An exposed β-strand poses a double chemical problem: its backbone needs hydrogen-bond partners, while its nonpolar side chains need cover from water. The target here, a histidine phosphatase family protein from Alphaproteobacteria, presents such a strand, flanked by helices bearing charged residues. All structures and binding outcomes below are computed, and none has been measured.

Target sequence: MPLLHFITHPEVVIDPSVPVPEWPLSPAGSHRMSLALEQPWMSGLGAVFSSAERKATDATRLIADRFGLLPIIVAELGENDRSATGYLPKAEFEATVNLFFAHPEESVRGWERAVDAQRRIVAAVERILAEAPGDGDIAIVSHGGVGALLLCHLKNVPISRAEDQPGAGGGCVYSFDRKTRALLSGWRLIED

Starting 64-residue minibinder: QDENSYFAWDRVQEVKKKYPDKPVIVVVKPEDADVDDDVVVVEDDGNGIVVVIDGDDVNVIIKK

A model of the two together, with the target as the first chain:
């Protein structure tokens, strides 16, 4: 059965003097992508879609080059809009993320509301499912925040951080049936 | 009849046929009621074709 794989970009170069969407994959992130490209679950890809952020398009280009695919950038696959705060130190960032998930109908520190981000990512993914070419698997390269929100939707549970990707470095994937939306797997590392 | 295609596939296929030796990337801009600066960060390879879908507008940008 053809699947959709929702992939979060792996490790990036963090630079507080550079806008967050412009951060590229780090050498470690690129290495994890190279391992992921050799995994059996990637071999069935017929299409690849990406958010517009540099870290996602970096990973997408690696996938597209490996499998001879057309990269398709869909801006609505972006992370919840955090531009109101820009870069936050780790402890402050984590506290803000906790509030974002805990208060999904409120704009926490000017961030996009979690309910709005969920509606946006679900709509973007459903449009991809409806209009993607071919019958192969679909890869979407996106971000942990909206990935957790989509996963809540797929599992039909309230928005909560319980569905957040594991670890701190990104580079996670979950998969669901392209036609039925039935979840095949929860989060796992892309190189597994 | 497909009156609206989110990815403008017919147009993209025409471009791929017309320029088979150029890499193609498709960029779908956000549906937005406000006119803001472009918040989309897209790496440009400098020698390819970018098909930009902006609502109902499809623009083909051919790089050098």
């Amino acid at each position: 059965m053809p699947l959709l794989h929702f992939i979060t970009h792996p490790e990036v170069v963090i630079d507080p003097s550079v806008p967050v969407p412009e951060w590229p994959l780090s050498p470690a992130g690129s290495h994890r992508m190279s391992l992921a490209l050799e995994q059996p679950w990637m071999s069935g890809l017929g299409a690849v879609f990406s958010s517009a952020e540099r870290k996602a398009t970096d990973a997408t280009r690696l996938i597209a080059d490996r499998f001879g695919l057309l990269p398709i950038i869909v801006a609505e696959l972006g992370e919840n809009d955090r531009s109101a705060t820009g870069y936050l130190p780790k402890a402050e960032f984590e506290a803000t993320v906790n509030l974002f998930f805990a208060h999904p109908e409120e704009s926490v520190r000017g961030w996009e509301r979690a309910v709005d981000a969920q509606r946006r990512i679900v709509a973007a993914v459903e449009r991809i499912l409806a209009e993607a070419p071919g019958d192969g698997d679909i890869a979407i390269v996106s971000h942990g925040g909206v990935g957790a929100l989509l996963l809540c939707h797929l599992k039909n549970v309230p928005i909560s951080r319980a569905e957040d990707q594991p670890g701190a470095g990104g580079g996670c994937v979950y998969s669901f049936d392209r036609k039925t939306r039935a979840l095949l797997s929860g989060w796992r590392l892309i190189e597994d | 009849q497909d009156e609206n295609s989110y990815f403008a596939w017919d147009r993209v296929q025409e471009v791929k046929k017309k320029y088979p030796d150029k890499p193609v990337i498709v960029v779908v801009k956000p549906e937005d009621a406000d006119v803001d600066d472009d918040v989309v960060v897209v790496e440009d390879d400098g020698n390819g074709i970018v098909v930009v879908i902006d609502g109902d507008d499809v623009n083909v940008i051919i790089k050098k």

Initially, binder Val26 and Val28 pair with the target backbone at Pro71, Ile73 and Ala75. Binder Phe7 lies in a largely nonpolar patch around target Phe49, Ile72 and Ile128, with binder Tyr6 and Trp9 to either side. Each candidate mutates the parent sequence, meaning the best binder so far.

## Candidate 1

This candidate has phenylalanine in place of Asn59 and arginine in place of Lys64, and the predicted verdict is strongly stabilizing for binding. Both positions lie in the binder's fourth strand, and neither contacts the target steadily before or after. Nearby, binder Asp57 gains a salt bridge to target Arg61, while binder Pro30 leaves target Ala75. The benefit may therefore be indirect. Both mutations are carried forward.

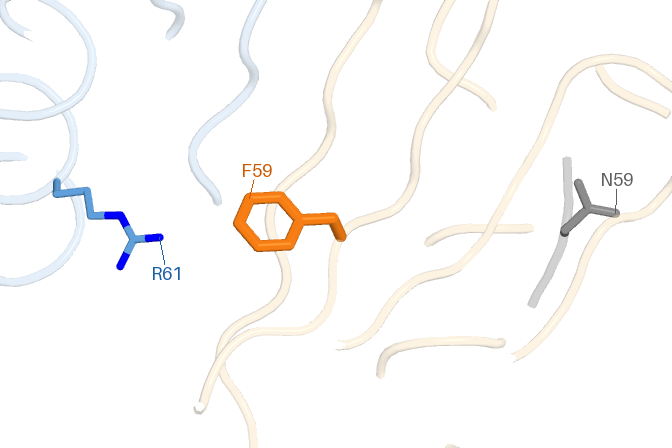
Phenylalanine (orange) in place of Asn59 (gray) near target Arg61 (blue), with the old binder laid onto the new pose. The close-ups each come from a single predicted structure, whose polar contacts are dashed; only those that persist from model to model count as bonds in the text.

## Candidate 2

With threonine in place of Val15 and leucine in place of Ile53, predicted affinity is about the same. These positions, in the helix and third strand, make no lasting target contact in either form. The parent sequence stays.

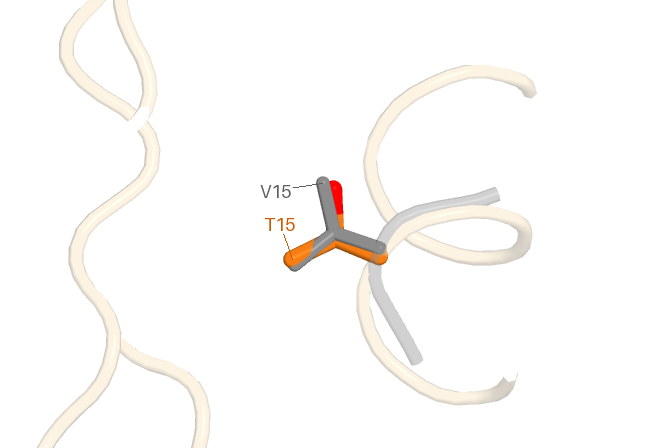
Threonine in place of Val15, with no target residue close enough to show.

## Candidate 3

If we introduce tryptophan in place of Val12 and tyrosine in place of Ile25, we see much looser predicted binding. Helix position 12 still touches target Leu70. In the first strand, Tyr25 keeps target Ile73, adds Pro71 and hydrogen-bonds to Arg61, and binder Trp9 also gains contacts. However, binder Val28 loses its backbone hydrogen bond to target Ala75, suggesting that the added bulk disturbs strand pairing. Neither mutation is kept.

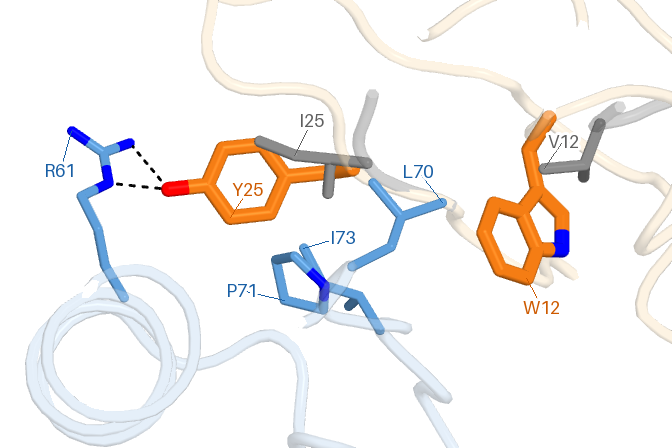
Tyrosine in place of Ile25 and tryptophan in place of Val12, with target Arg61, Leu70, Pro71 and Ile73.

## Candidate 4

A candidate with phenylalanine in place of Tyr6 and aspartate in place of Ala33 is set against the parent sequence, and its computed binding is far inferior. Without its hydroxyl, loop residue 6 keeps target Arg127 and a backbone hydrogen bond to target Glu131, but stops packing against that glutamate. Loop position 33 has no steady contact either way. Binder Asp57 loses its salt bridge, although binder Val28 and Pro30 gain packing. The interface may have shifted unfavorably, and the pair is dropped.

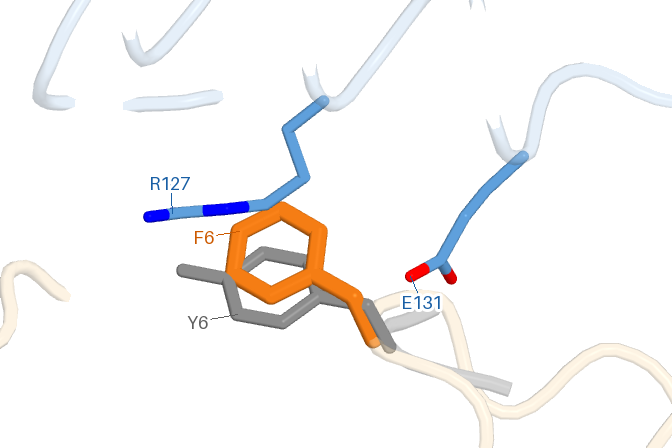
Phenylalanine in place of Tyr6, with target Arg127 and Glu131.

## Candidate 5

Methionine in place of Val12 and leucine in place of Val24 are predicted to leave the binder much less able to bind. Both positions rest on target Leu70 before and after, so the contacts do not explain the loss. Longer side chains may crowd that leucine. The valines stay.

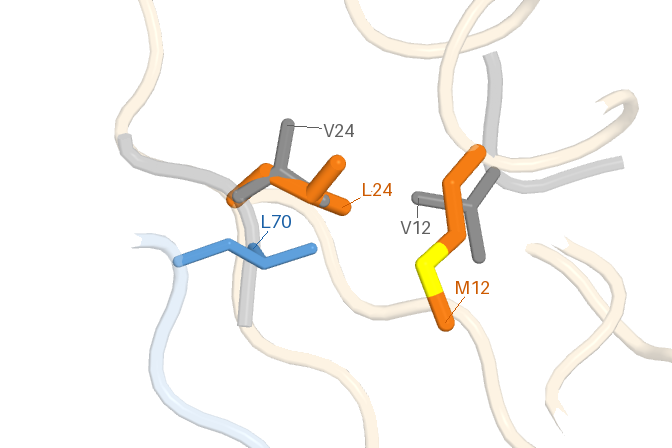
Leucine in place of Val24 and methionine in place of Val12, with target Leu70.

## Candidate 6

The change is aspartate in place of Asn4 with phenylalanine in place of Trp9, and the modelled effect is stabilizing for binding. Loop position 4 has no steady contact in either form. In the helix, Phe9 gives up tryptophan's hydrogen bond to the backbone of target Glu131, but keeps target Ile72 and Pro133 and adds Leu70. Binder Ile25 also reaches target Arg61. The smaller ring may suit this nonpolar surface, though its effect is not isolated. Both mutations join the parent sequence.

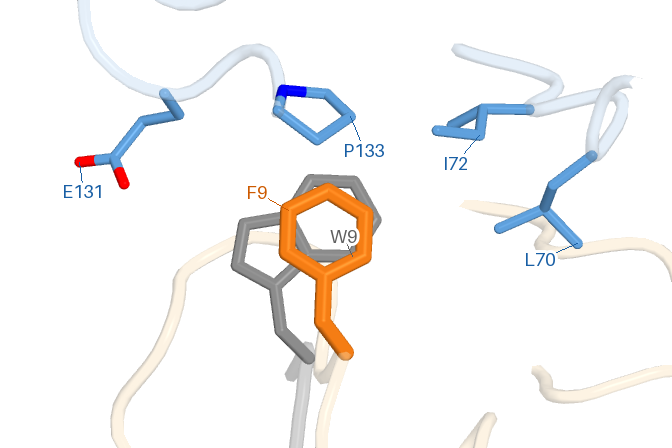
Phenylalanine in place of Trp9, with target Leu70, Ile72, Glu131 and Pro133.

## Candidate 7

With asparagine in place of Pro30 and alanine in place of Glu31, predicted affinity falls sharply. Pro30 only grazes target Ala75 and Glu76, and loop residue Glu31 has no regular target partner. The candidate cannot be placed reliably, so its contacts are unknown. Proline's rigidity may shape the end of the pairing strand. The parent sequence stands.

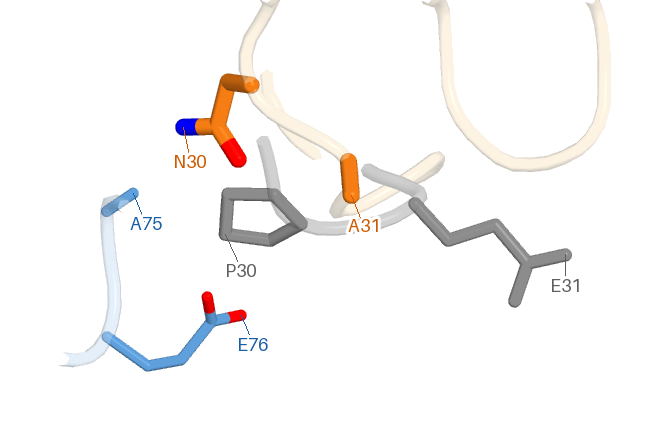
Asparagine in place of Pro30 and alanine in place of Glu31, overlaid on the parent pose near target Ala75 and Glu76.

## Candidate 8

If we put histidine in place of Tyr6 and tyrosine in place of Phe59, we can expect much looser binding. In the parent, Tyr6 lies against target Arg127 and Glu131, whereas Phe59 only brushes target Arg61. The new binding geometry is uncertain, but the smaller histidine ring may cover the target helix less well. Neither mutation is retained.

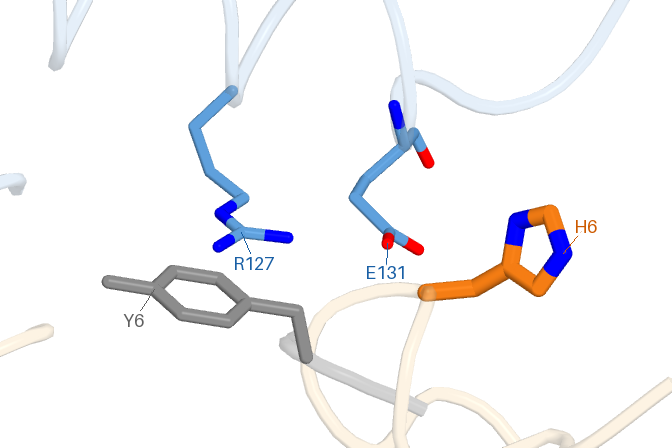
Histidine in place of Tyr6, overlaid on the parent pose beside target Arg127 and Glu131.

## Candidate 9

Compared with the parent sequence, isoleucine in place of Lys16 and arginine in place of Asp57 give inferior predicted binding. Helix residue Ile16 settles against target Leu70, which lysine scarcely reaches. Arg57, however, loses the salt bridge to target Arg61, as expected when the charge is reversed. Binder Phe9 also leaves target Leu70, and binder Ile25 leaves target Arg61. These losses plausibly outweigh the gain, and the pair is set aside.

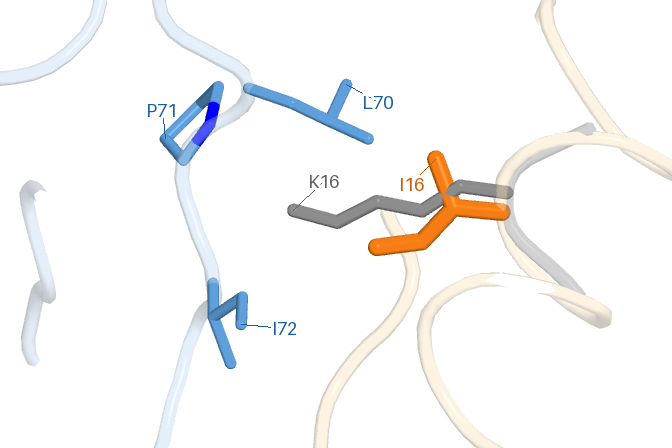
Isoleucine in place of Lys16 near target Leu70, Pro71 and Ile72, with the old binder laid onto the new pose.

## Candidate 10

Glutamate in place of Tyr6 and tyrosine in place of Phe7 are expected to leave the binder far less able to bind. In the parent, loop residue Phe7 nestles among target Phe49, Ile72, Val74, Ile128 and Glu131. A hydroxyl could be costly to bury there, and Glu6 could repel target Glu131. No dependable pose emerges to test either idea, and both mutations are dropped.

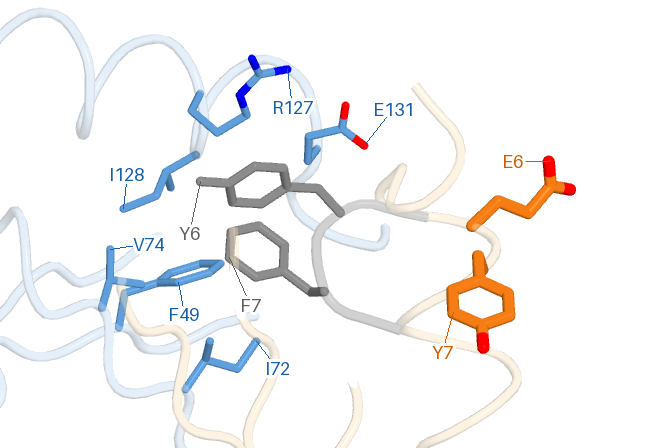
Tyrosine in place of Phe7 and glutamate in place of Tyr6, overlaid on the parent pose with target Phe49, Ile72, Val74, Arg127, Ile128 and Glu131.

## Candidate 11

Here glutamate in place of Tyr6 accompanies methionine in place of Lys16, and the computed verdict is strongly destabilizing for binding. The new contacts cannot be assigned. Because Lys16 hardly touches target Leu70, losing the ring against target Arg127 and Glu131 seems the likelier cause. The parent sequence is unchanged.

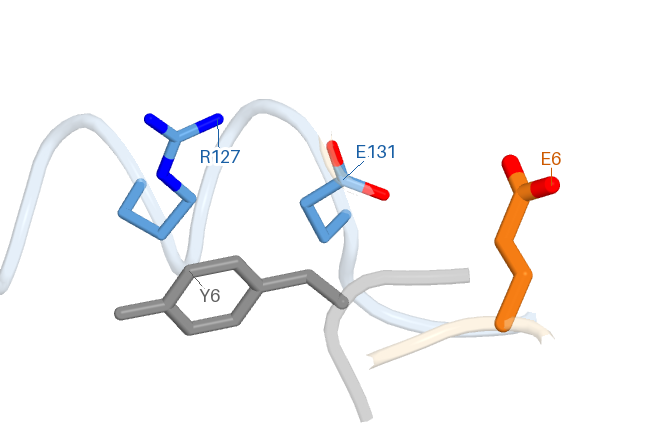
Glutamate in place of Tyr6, overlaid on the parent pose beside target Arg127 and Glu131.

## Candidate 12

With arginine in place of Phe7 and serine in place of Val28, modelled affinity decreases greatly. No trustworthy complex is obtained. Arginine would bring charge into the target's nonpolar patch, while serine, which favors strands less than valine does, may loosen backbone pairing with target Ile73 and Ala75. Neither is kept.

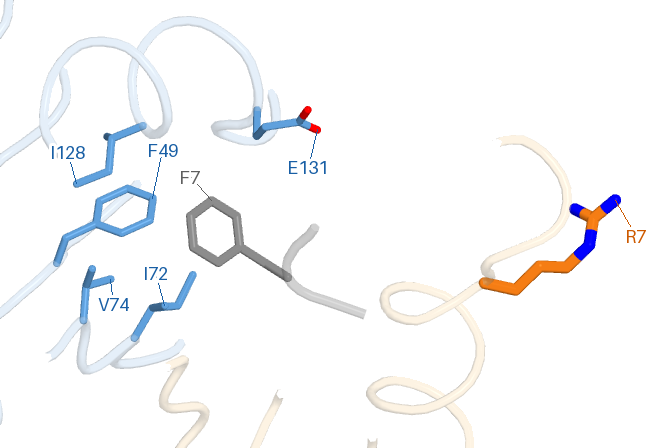
Arginine in place of Phe7, overlaid on the parent pose with target Phe49, Ile72, Val74, Ile128 and Glu131.

## Candidate 13

If we introduce arginine in place of Phe9 and arginine in place of Lys16, the prediction is much looser binding. The candidate's placement is unresolved. Position 16 keeps its charge at the fringe of the site, so the likelier problem is charge where Phe9 covers target Leu70, Ile72 and Pro133. The parent sequence stays.

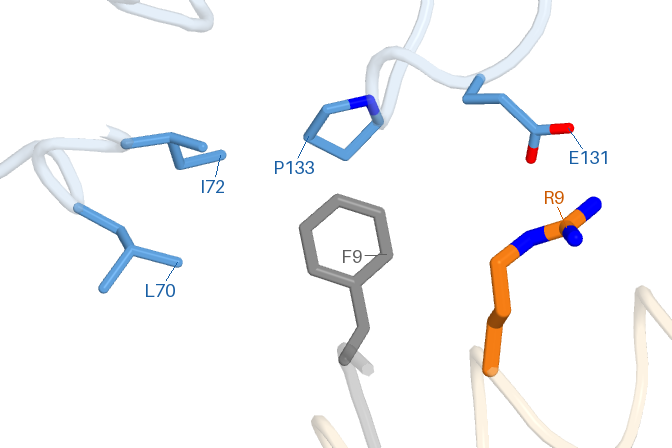
Arginine in place of Phe9, overlaid on the parent pose with target Leu70, Ile72, Glu131 and Pro133.

## Candidate 14

Set against the parent sequence, a candidate with glycine in place of Ala8 and lysine in place of Val50 shows superior predicted binding. Neither position holds a target contact before or after, so contacts offer no explanation. Glycine might ease the loop between binder Phe7 and Phe9, but the third-strand lysine could also be responsible. Both are carried forward.

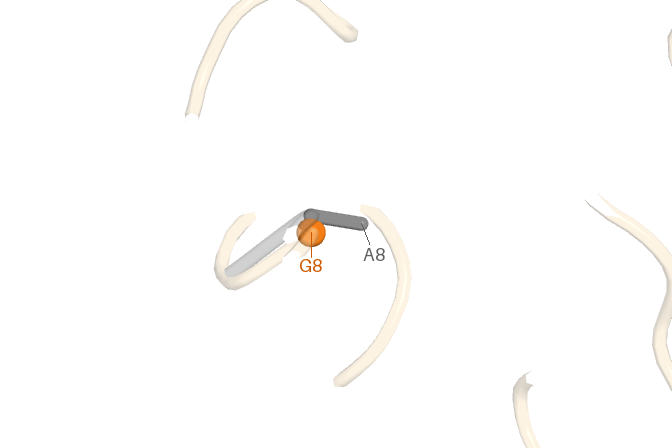
Glycine in place of Ala8, with no target residue close enough to show.

## Candidate 15

Alanine in place of Phe9 and arginine in place of Asp57 are predicted to leave the binder less able to bind. Alanine no longer reaches target Leu70, Ile72 and Pro133, and Arg57 replaces the salt bridge with a like charge near target Arg61. Either change could account for the decline, and neither is adopted.

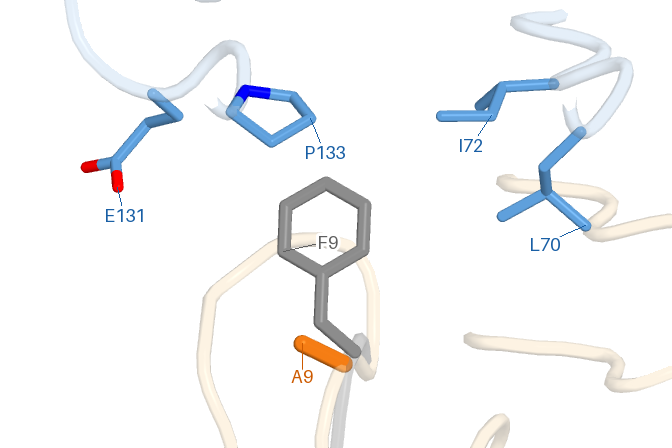
Alanine in place of Phe9, with target Leu70, Ile72, Glu131 and Pro133.

## Candidate 16

The change is leucine in place of Pro30 with methionine in place of Asp57, and the predicted effect is strongly destabilizing for binding. Leucine preserves proline's contact with target Glu76, but neutral methionine merely skims target Arg61 and cannot form the salt bridge. Since the candidates with Arg57 suffer less, losing proline's backbone constraint may add to the cost. The parent sequence is retained.

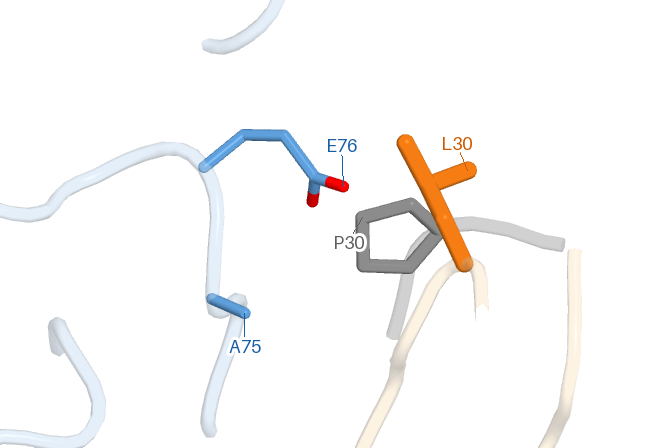
Leucine in place of Pro30, with target Ala75 and Glu76.

## The resulting design

Candidate 14 is the best overall, with far better predicted binding than the start. It carries Asp4, Gly8, Phe9, Lys50, Phe59 and Arg64.

Final sequence: QDEDSYFGFDRVQEVKKKYPDKPVIVVVKPEDADVDDDVVVVEDDGNGIKVVIDGDDVFVIIKR

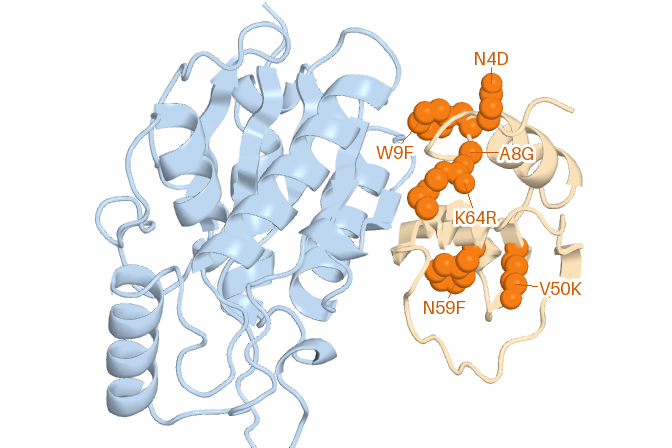
The final complex, with the target pale blue, the binder pale orange and side chains that differ from the start as orange spheres.

The predictions favor a binder strand that pairs with the target backbone at Pro71, Ile73 and Ala75 through binder Val26 and Val28, and ends in Pro30. Compact nonpolar side chains support it, with binder Val12 and Val24 on target Leu70, and binder Ile25 and Val27 on target Ile73. Aromatic rings cover the adjoining surface: binder Tyr6 on target Arg127 and Glu131, binder Phe7 on target Phe49, Ile72 and Ile128, and binder Phe9 on target Leu70, Ile72 and Pro133. An aspartate at binder position 57 complements target Arg61.

Because the mutations come in pairs, individual preferences remain inferences. With that caution, the predictions argue against replacing binder Tyr6 or Pro30, adding polarity at position 7, putting charge or a very small side chain at 9, enlarging 12, 24 or 25, and removing the negative charge at 57.